The problem at this site is one of charge. The target, a tyrosine-type recombinase/integrase from unclassified Richelia (the sequence may be one domain of it), belongs to a family of enzymes that cut and rejoin DNA. The surface in question is crowded with arginine, lysine and histidine, yet it also holds an acidic glutamate and a greasy patch that includes a tryptophan. A binder has to offer negative charge where the target is positive, keep it from clashing with the target's own acid, and still bury some nonpolar surface. The binder here is a minibinder of 94 residues. All the structures and verdicts below are computed, not measured, so whether any of these designs really binds is unknown.

Target sequence: MTTKQPLRKPNQDYRSREFLYLSEVNTLIECAESGRKHRIRNSALVLIIFRHGLRATECSNLKWDAVSFDECSIYINRAKNGVSGTHNLEEDEIDKLLLLRSASNSPYIFVGENGEKLSEAAIAKIIKRLGVAASLDFPVHVHQLRHACGYHLARQGKASYLIQSHLGHRNYKNTEIYIHWAGIPRGSINWSEQ

Starting binder sequence: MDLESQFQDLFMDYYDAIMAAGGDPEEALRILDYFEKRFKKIHKEIEEEYEAKKAAGDLDEEEEEELEEDYEFAEEEYKEIMAKIEQLREELAQ

Backbone model:
Amino acid sequence: MTTKQPLRKPNQDYRSREFLYLSEVNTLIECAESGRKHRIRNSALVLIIFRHGLRATECSNLKWDAVSFDECSIYINRAKNGVSGTHNLEEDEIDKLLLLRSASNSPYIFVGENGEKLSEAAIAKIIKRLGVAASLDFPVHVHQLRHACGYHLARQGKASYLIQSHLGHRNYKNTEIYIHWAGIPRGSINWSEQ
Amino acid sequence: MDLESQFQDLFMDYYDAIMAAGGDPEEALRILDYFEKRFKKIHKEIEEEYEAKKAAGDLDEEEEEELEEDYEFAEEEYKEIMAKIEQLREELAQ
């Protein structure tokens, strides 16, 4: 008899959303791109938080010197004694970052109208407002984007050590929940194809 | 780091901790007690800072409007997390 169960049911609890689905992340990005102000910044903010599993403070402190456009990479300096490391940047991330860089006078990637870095509180407000604009029926918070990263990687069948490394977890127990949430997706084990 | 950002950082820590509890009700209850105290403490500090800025009377109209908007957001966030903690306590009591 197994006693190991997820802490919470994956997203069946309508009172609390643990993570966002990919479609919801994409809707947030689209809403940011359709906004009146800071279209590129806000869409990059959502995308980068999601793809790299960032905490708000890590995002707030992200600097241009962490980015290598030549290597298509970004150094993630993890807060809270997490394990820092270099991540790959995909073409869509590079495109947005290049646009932001071309208009930038700050060492920080994400800045407000006065050129100062966005605080964690400012990031939280931006993300929550995007959730309202996307007509999501729950409040959207940064942690849900970070959790969406872990869930998405687990659904893709990535090895648990790769997920742990990507999220910067020192303790595997912190990665384990994404494996449980994801399960083994139908069709992820091929017996006859490839 | 300002108080509102400290609150958001604690918010992130809470969700990571609850997720890591792995469905263990005893551990979850300890996490709820630990974080509830910390949320209350930071929120009280936010209230005190807000009242001090209001009492100082140094703000122009735009600055005062921004102060009120920031405080209203902080109040909404606090009410949200406190309600979530209470809800989870009730679920764990079953």
């Amino acid at each position: 008899m197994t006693t190991k169960q997820p802490l919470r049911k994956p997203n069946q609890d309508y009172r609390s959303r643990e993570f966002l689905y990919l479609s919801e992340v994409n809707t947030l990005i689209e809403c940011a791109e359709s906004g009146r102000k800071h279209r590129i910044r806000n869409s990059a903010l959502v995308l980068i938080i999601f793809r790299h599993g960032l905490r708000a403070t890590e995002c707030s402190n992200l600097k241009w010197d962490a980015v290598s456009f030549d290597e298509c990479s970004i150094y993630i300096n993890r807060a809270k004694n997490g394990v820092s490391g270099t991540h790959n940047l995909e073409e869509d991330e590079i495109d947005k970052l290049l646009l932001l860089r071309s208009a930038s006078n700050s060492p920080y990637i994400f800045v407000g109208e006065n050129g100062e870095k966005l605080s964690e509180a400012a990031i939280a407000k931006i993300i929550k407002r995007l959730g309202v604009a996307a007509s999501l029926d729950f409040p959207v918070h940064v942690h849900q984007l970070r959790h969406a990263c872990g869930y998405h990687l687990a659904r893709q069948g990535k090895a648990s050590y790769l997920i742990q490394s990507h999220l910067g977890h020192r303790n595997y127990k912190n990665t384990e929940i994404y494996i449980h949430w994801a399960g083994i997706p139908r069709g992820s084990i091929n017996w006859s194809e490839q | 780091m300002d108080l509102e950002s400290q609150f958001q950082d604690l918010f992130m820590d809470y969700y990571d901790a609850i997720m890591a509890a792995g469905g263990d009700p005893e551990e979850a209850l300890r996490i709820l007690d630990y974080f509830e105290k910390r949320f209350k403490k930071i929120h009280k500090e936010i209230e005190e800072e807000y009242e001090a800025k209001k009492a100082a009377g140094d703000l122009d109209e735009e600055e005062e409007e921004e102060l009120e908007e920031d405080y209203e957001f902080a109040e909404e966030e606090y009410k949200e997390i406190m309600a979530k903690i209470e809800q989870l306590r009730e679920e764990l009591a079953q």

The starting design meets the target with two helices, 1 and 3. On helix 1, binder Asp9, Asp13 and Asp16 face target Arg55, with Lys80 beside it, while binder Met12 and Met19 cover nonpolar surface. On helix 3, binder Phe73, Glu77 and Glu80 gather around target Lys128. This design is the first current lead. Each candidate alters the current lead, and a replacement is kept only if its prediction improves on that lead.

Is binding to the target worse or better with Phe73 to His, on helix 3 of the binder?

Prediction: Worse, by a wide margin. In the lead, Phe73 packs against target Ala124, Lys125 and Lys128. With His73 the model settles on no reliable placement, so there are no new contacts to read. A likely reason is that histidine is smaller and more polar than phenylalanine, and so a poorer cover for this surface. The lead keeps Phe73.

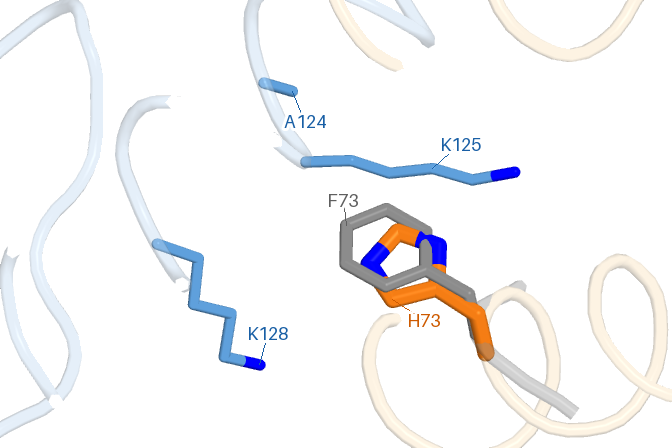
Binder Phe73 to His, laid onto the earlier design's pose, near target Ala124, Lys125 and Lys128; the old side chain is gray, the new one orange and the target's residues blue. These views use one predicted model apiece and draw its polar contacts as dashes; the text counts only contacts that most of the models share.

Tell me whether the Asp16 to Tyr variant, changed on helix 1, gains or loses affinity for the target.

Prediction: It loses affinity, and the drop is large. Asp16 forms a salt bridge with target Arg55 in the lead. The Tyr16 version gives no trustworthy pose, so its own contacts cannot be described. Tyrosine is much bulkier than aspartate and has no negative charge to offer an arginine, which probably accounts for the fall. Asp16 stays in the lead.

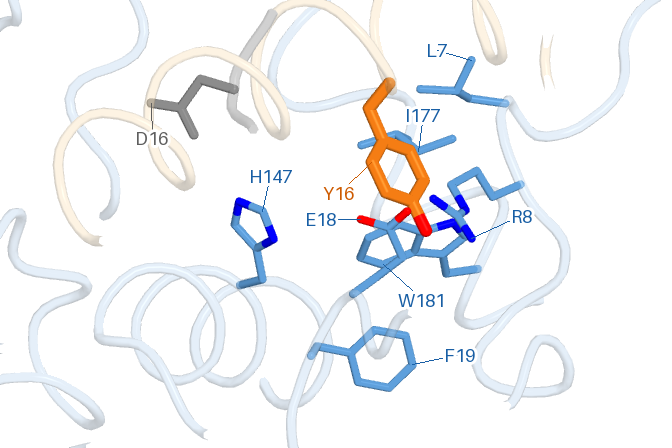
Binder Asp16 to Tyr, laid onto the earlier design's pose, with target residues including Phe19, His147, Ile177 and Trp181.

If we make Asp16 to Gln, a polar but uncharged replacement at the same position, do we lose affinity?

Prediction: Yes, affinity falls, and steeply. The salt bridge from Asp16 to target Arg55 is again what is at stake, and again the model finds no dependable placement for the variant. Glutamine is polar but neutral, so the result suggests that polarity alone does not replace the negative charge next to this arginine. The lead is unchanged.

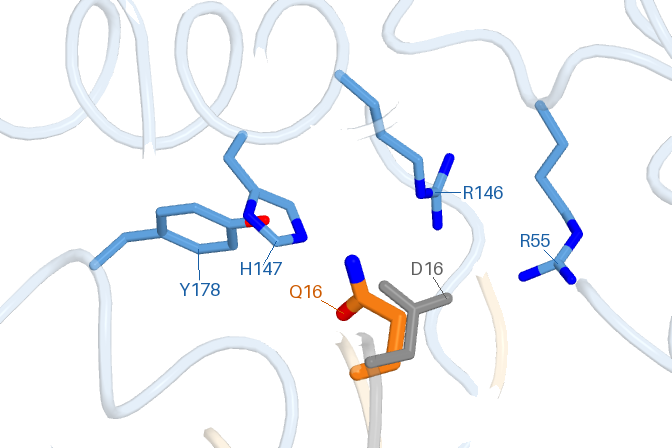
Binder Asp16 to Gln, laid onto the earlier design's pose, near target Arg55, Arg146, His147 and Tyr178.

Is binding to the target worse or better with Asp13 to Glu, which keeps the charge on helix 1 but lengthens the side chain?

Prediction: Worse. Asp13 bridges both Arg55 and Lys80 of the target. Glu13 has lost the Arg55 bridge and makes only marginal contact with Lys80. Nearby, binder Asp9 also loses its bridge to Arg55, although binder Gln8 now packs on target Glu120. The charge is the same, so the extra length of glutamate is the likely culprit. The lead keeps Asp13.

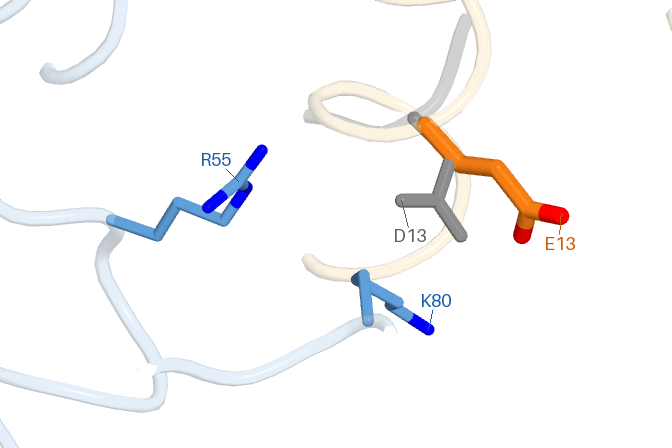
Binder Asp13 to Glu, near target Arg55 and Lys80.

Tell me whether the Glu77 to Gln variant, altered on helix 3, gains or loses affinity for the target.

Prediction: It loses affinity, by a large step. Glu77 holds a salt bridge with target Lys128. Gln77 makes a hydrogen bond to target His141 instead. Binder Glu80 loses its own bridge to Lys128, and Asp9 loses the one to Arg55, while Gln8 gains packing on Glu120. Glutamine is nearly the same size as glutamate but neutral, so the missing charge is the probable cause, and the new hydrogen bond does not appear to make up for it. Glu77 stays.

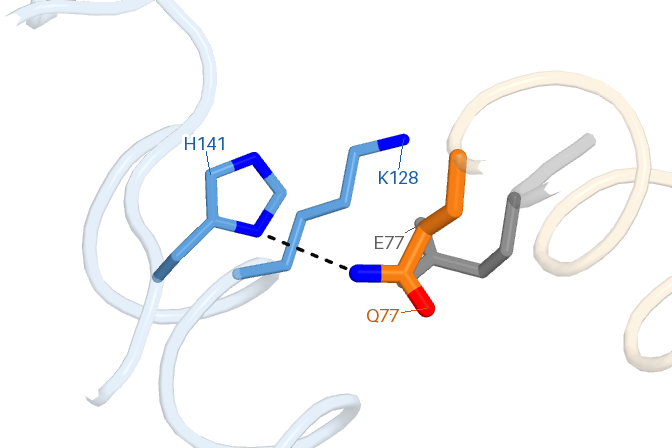
Binder Glu77 to Gln, near target Lys128 and His141.

If we make Ser5 to Asp, near the start of helix 1, do we lose affinity?

Prediction: No, we gain it, by a clear step. Ser5 packs on target Glu120, and its side chain hydrogen-bonds to the backbone of Glu120 and Ala121. Asp5 keeps those hydrogen bonds and that packing and adds contact with target Ser119, while Gln8 now packs on Glu120 and Ala121. The cost is a negative charge placed close to the acidic Glu120. The added contact seems to outweigh that repulsion, though this is an inference. The design with Asp5 becomes the current lead.

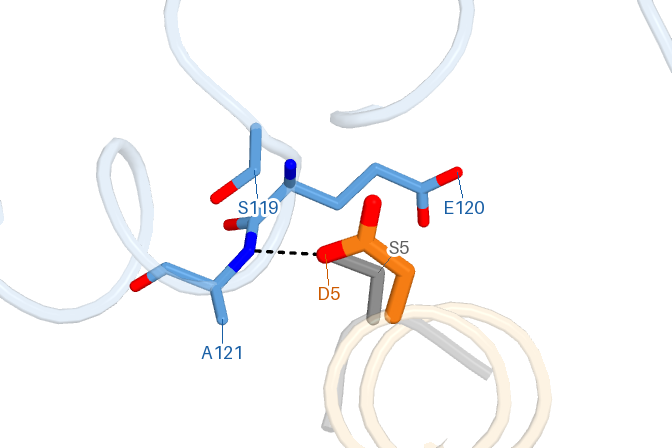
Binder Ser5 to Asp, near target Ser119, Glu120 and Ala121.

Is binding to the target worse or better with Asp5 to Glu, one step longer at the position just changed?

Prediction: Worse, by a wide margin. Glu5 still packs on target Glu120 and still sits near its like charge, but the hydrogen bonds to the backbone of Glu120 and Ala121 are gone, as is the contact with Ser119. Binder Asp9 also loses its bridge to Arg55. The longer side chain seems to keep the repulsion while giving up what offset it. The lead retains Asp5.

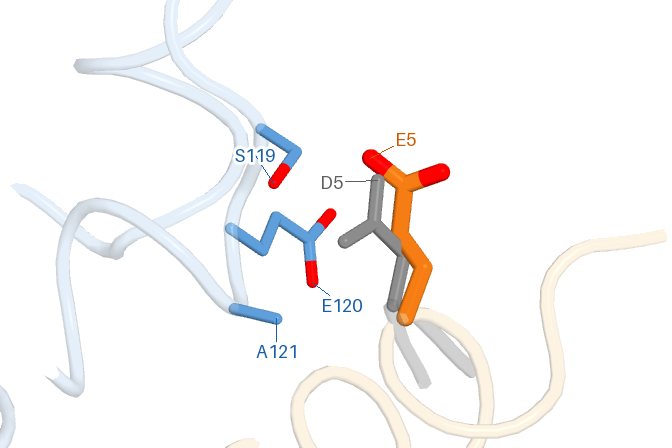
Binder Asp5 to Glu, near target Ser119, Glu120 and Ala121.

Tell me whether the Glu76 to Asp variant, shortened on helix 3, gains or loses affinity for the target.

Prediction: Neither; affinity is essentially unchanged. Glu76 has a salt bridge with target Lys128 in this lead, and the shorter Asp76 hardly reaches that lysine. Binder Glu77 and Glu80 also serve Lys128, which may be why losing one partner costs so little. With no improvement, Glu76 remains in the lead.

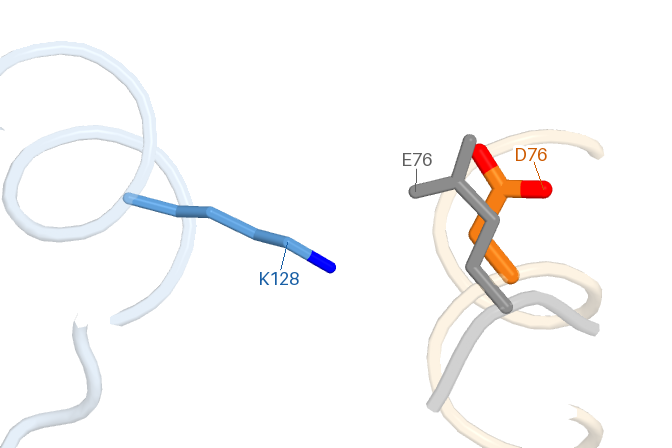
Binder Glu76 to Asp, near target Lys128.

If we make Asp16 to Glu, keeping the negative charge this time, do we lose affinity?

Prediction: Yes, affinity falls. In the current lead Asp16 bridges both Arg55 and Arg146 of the target. Glu16 keeps Arg146 but lets go of Arg55, and Asp9 loses Arg55 as well. Since the charge is preserved, the longer side chain is the likely reason: position 16 appears to need the right length as well as the right charge. The lead keeps Asp16.

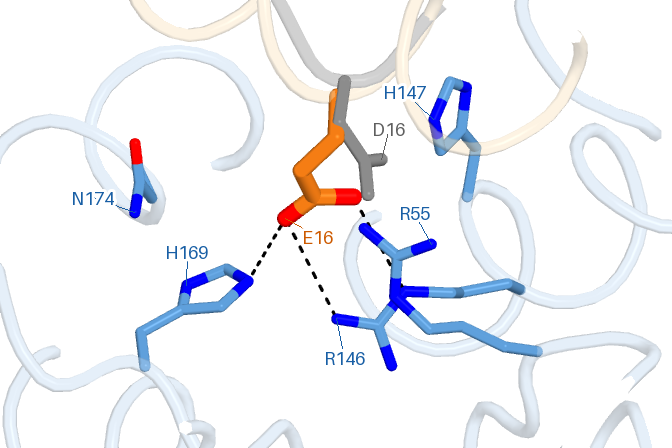
Binder Asp16 to Glu, with target residues including Arg55, Arg146 and His147.

Is binding to the target worse or better with Gln87 to Trp, toward the far end of helix 3?

Prediction: Worse. Neither Gln87 nor Trp87 holds a steady contact with the target, so the contacts do not explain the drop. Trading a polar side chain for a large aromatic one brought no lasting grip here. Gln87 stays in the lead.

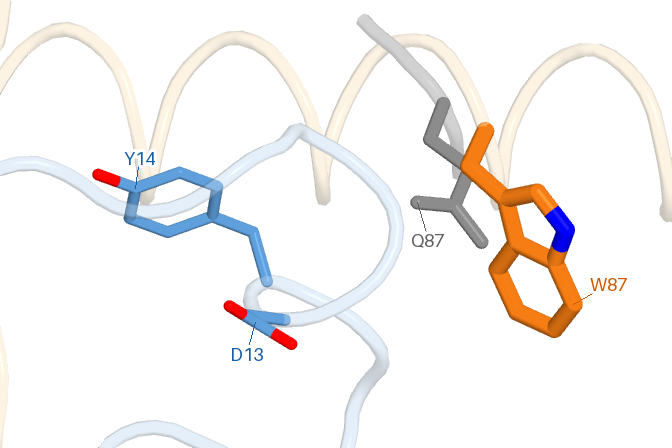
Binder Gln87 to Trp, with target Asp13 and Tyr14 drawn.

Tell me whether the Gln8 to Val variant, made less polar on helix 1, gains or loses affinity for the target.

Prediction: Neither; affinity is about the same. Gln8 packs on target Glu120, Ala121 and Ala124, and Val8 packs on the same three. Binder Glu77 picks up a hydrogen bond to target His141, with no visible benefit to the prediction. The position seems to be used for packing, which either side chain can supply. The lead carries on with Gln8.

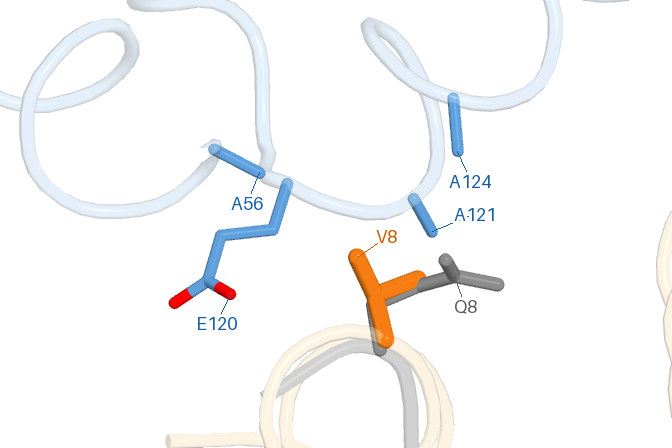
Binder Gln8 to Val, near target Ala56, Glu120, Ala121 and Ala124.

If we make Asp13 to Glu again, now in the lead that carries Asp5, do we lose affinity?

Prediction: Yes, affinity falls, this time by a large amount. Glu13 keeps a bridge to target Lys80 but gives up Arg55. The disturbance spreads: Asp9 loses its bridges to both Arg55 and Lys80, and Asp16 loses Arg146. As before, the charge is intact and only the length differs, so the shorter acid looks better suited to this spot. Asp13 stays.

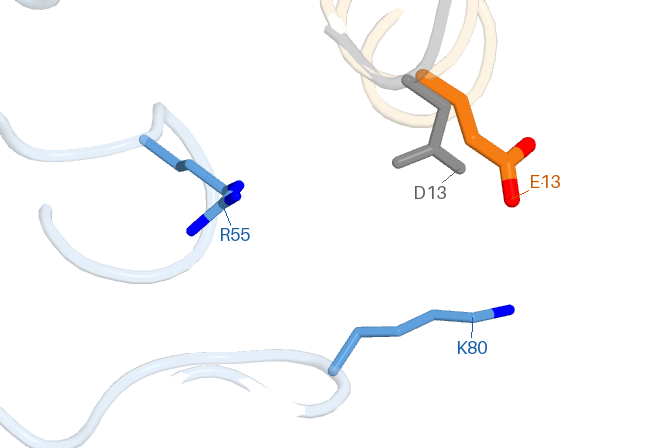
Binder Asp13 to Glu in the lead with Asp5, near target Arg55 and Lys80.

Is binding to the target worse or better with Glu80 to Asn, a shorter and neutral side chain on helix 3?

Prediction: Worse, by a wide margin. Glu80 does several jobs in the lead: a salt bridge with target Lys128, packing on Pro139 and His141, and a hydrogen bond to His141. For Asn80 the model commits to no clear pose. Asparagine lacks the charge and is also shorter, and either loss could be to blame. The lead keeps Glu80.

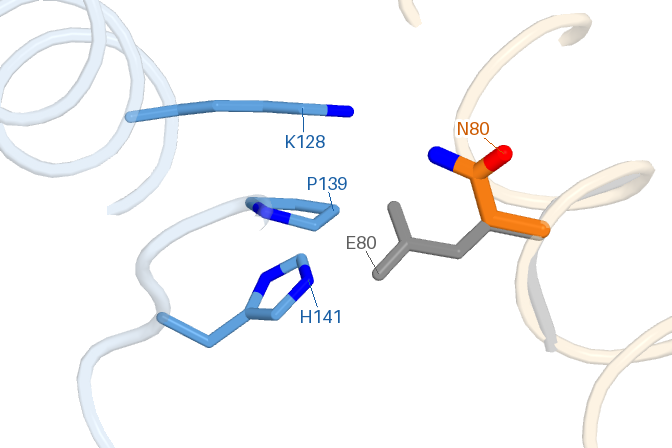
Binder Glu80 to Asn, laid onto the earlier design's pose, near target Lys128, Pro139 and His141.

Tell me whether the Met12 to Phe variant, larger and aromatic on helix 1, gains or loses affinity for the target.

Prediction: It loses affinity. Met12 packs on target Arg55, Val142 and His143. Phe12 covers all of these and reaches Ala56 and Arg146 too, so local packing actually grows. Meanwhile Asp16 loses its bridge to Arg146 and Met19 loses its contact with Trp181. The bulkier ring may be displacing its neighbours, a reminder that more contact at one position can cost more elsewhere. Met12 remains.

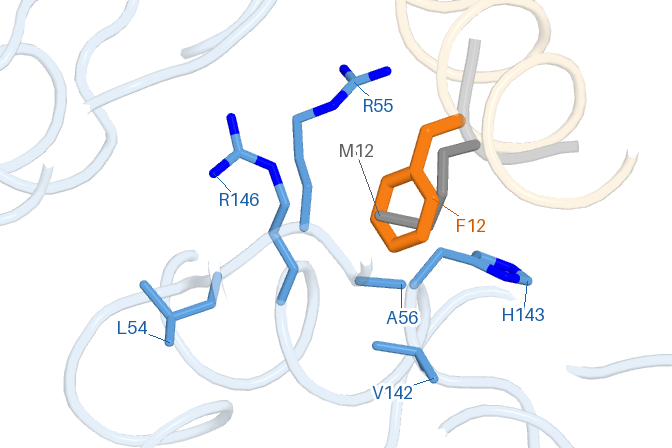
Binder Met12 to Phe, with target residues including Arg55, Ala56, Val142, His143 and Arg146.

If we make Met12 to Glu, putting an acid at that same position, do we lose affinity?

Prediction: No, we gain it, again by a clear step. Glu12 still packs on target Arg55 and Val142, gives up His143, and adds a salt bridge with Arg146 and a side-chain hydrogen bond to the backbone of Ala56. Asp9 loses its bridges to Arg55 and Lys80, yet the prediction still improves. A negative charge of similar length to methionine probably suits this arginine-rich corner. The design with both Asp5 and Glu12 becomes the current lead.

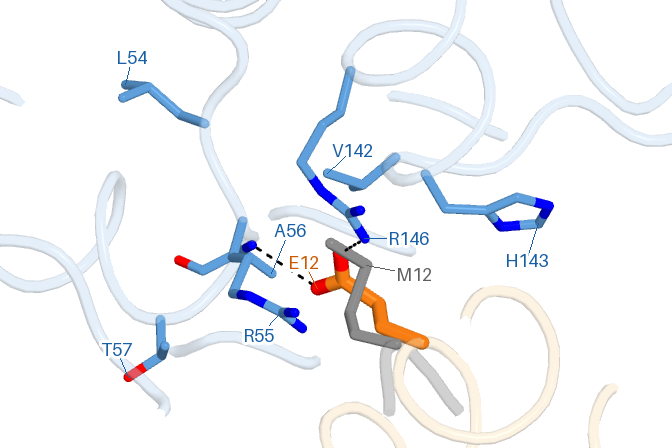
Binder Met12 to Glu, with target residues including Arg55, Ala56, Val142, His143 and Arg146.

Is binding to the target worse or better with Glu4 to Leu, near the start of helix 1?

Prediction: Neither; essentially unchanged. Glu4 only grazes target Ala121, and Leu4 does the same. With so little contact either way, a change from charged to nonpolar has little to act on. The lead keeps Glu4.

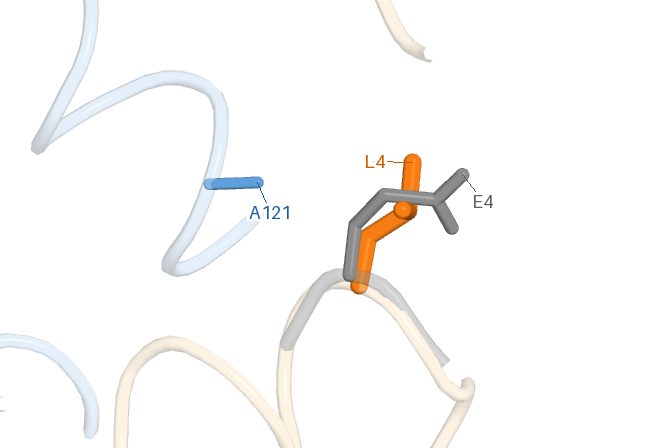
Binder Glu4 to Leu, near target Ala121.

Tell me whether the Glu86 to Ala variant, trimmed on helix 3, gains or loses affinity for the target.

Prediction: Neither; affinity is about the same. Glu86 has no steady contact with the target, and neither does Ala86, which fits a position that takes little part in the interface. Glu86 stays.

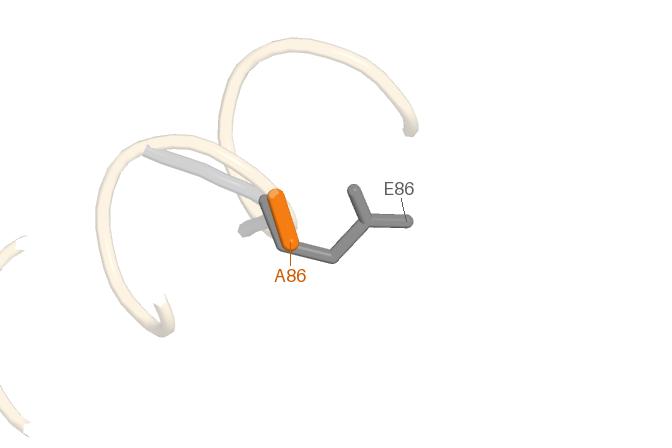
Binder Glu86 to Ala, with no target residue close enough to be drawn.

The best design overall is therefore the starting binder with two replacements, Ser5 to Asp and Met12 to Glu. Its predicted binding is far better than that of the start, and its modelled interface is confident.

Final binder sequence: MDLEDQFQDLFEDYYDAIMAAGGDPEEALRILDYFEKRFKKIHKEIEEEYEAKKAAGDLDEEEEEELEEDYEFAEEEYKEIMAKIEQLREELAQ

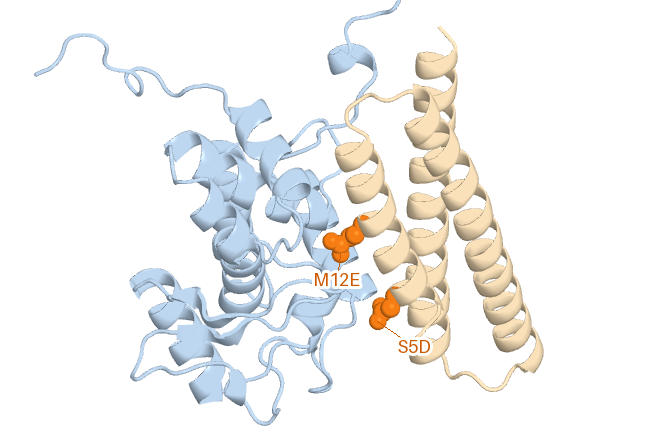
The whole final complex, with the target in pale blue, the binder in pale orange, and the side chains that differ from the start as orange spheres.

What does this target want from a binder? The predictions favor acids of the right length, set against its basic residues. On helix 1, positions 13 and 16 want aspartate: glutamate is predicted to be worse at both, and neutral glutamine or tyrosine does badly at 16. Position 12 favors glutamate, which reaches Arg146, over methionine, and phenylalanine is worse than either. Position 5 favors a short acid that hydrogen-bonds to the target's backbone beside Glu120; serine is weaker there, and the longer glutamate is much worse.

On helix 3, positions 77 and 80 favor glutamate near Lys128, though at 80 the one variant tried changed both charge and length. Position 73 favors phenylalanine over histidine for packing by Ala124 and the lysines. Position 8 accepts glutamine or valine, position 76 either acid, and positions 4 and 86 tolerate change. What to avoid is neutralizing an acid that faces Arg55 or Lys128, lengthening one that already fits, or adding aromatic bulk at 12 or 16. Tryptophan at 87 is also disfavored, for reasons the contacts do not show. Finally, judge a replacement by the whole interface: Asp9 lost its bridge to Arg55 in several weaker candidates, but also in the strongest one, so that loss alone does not settle the outcome.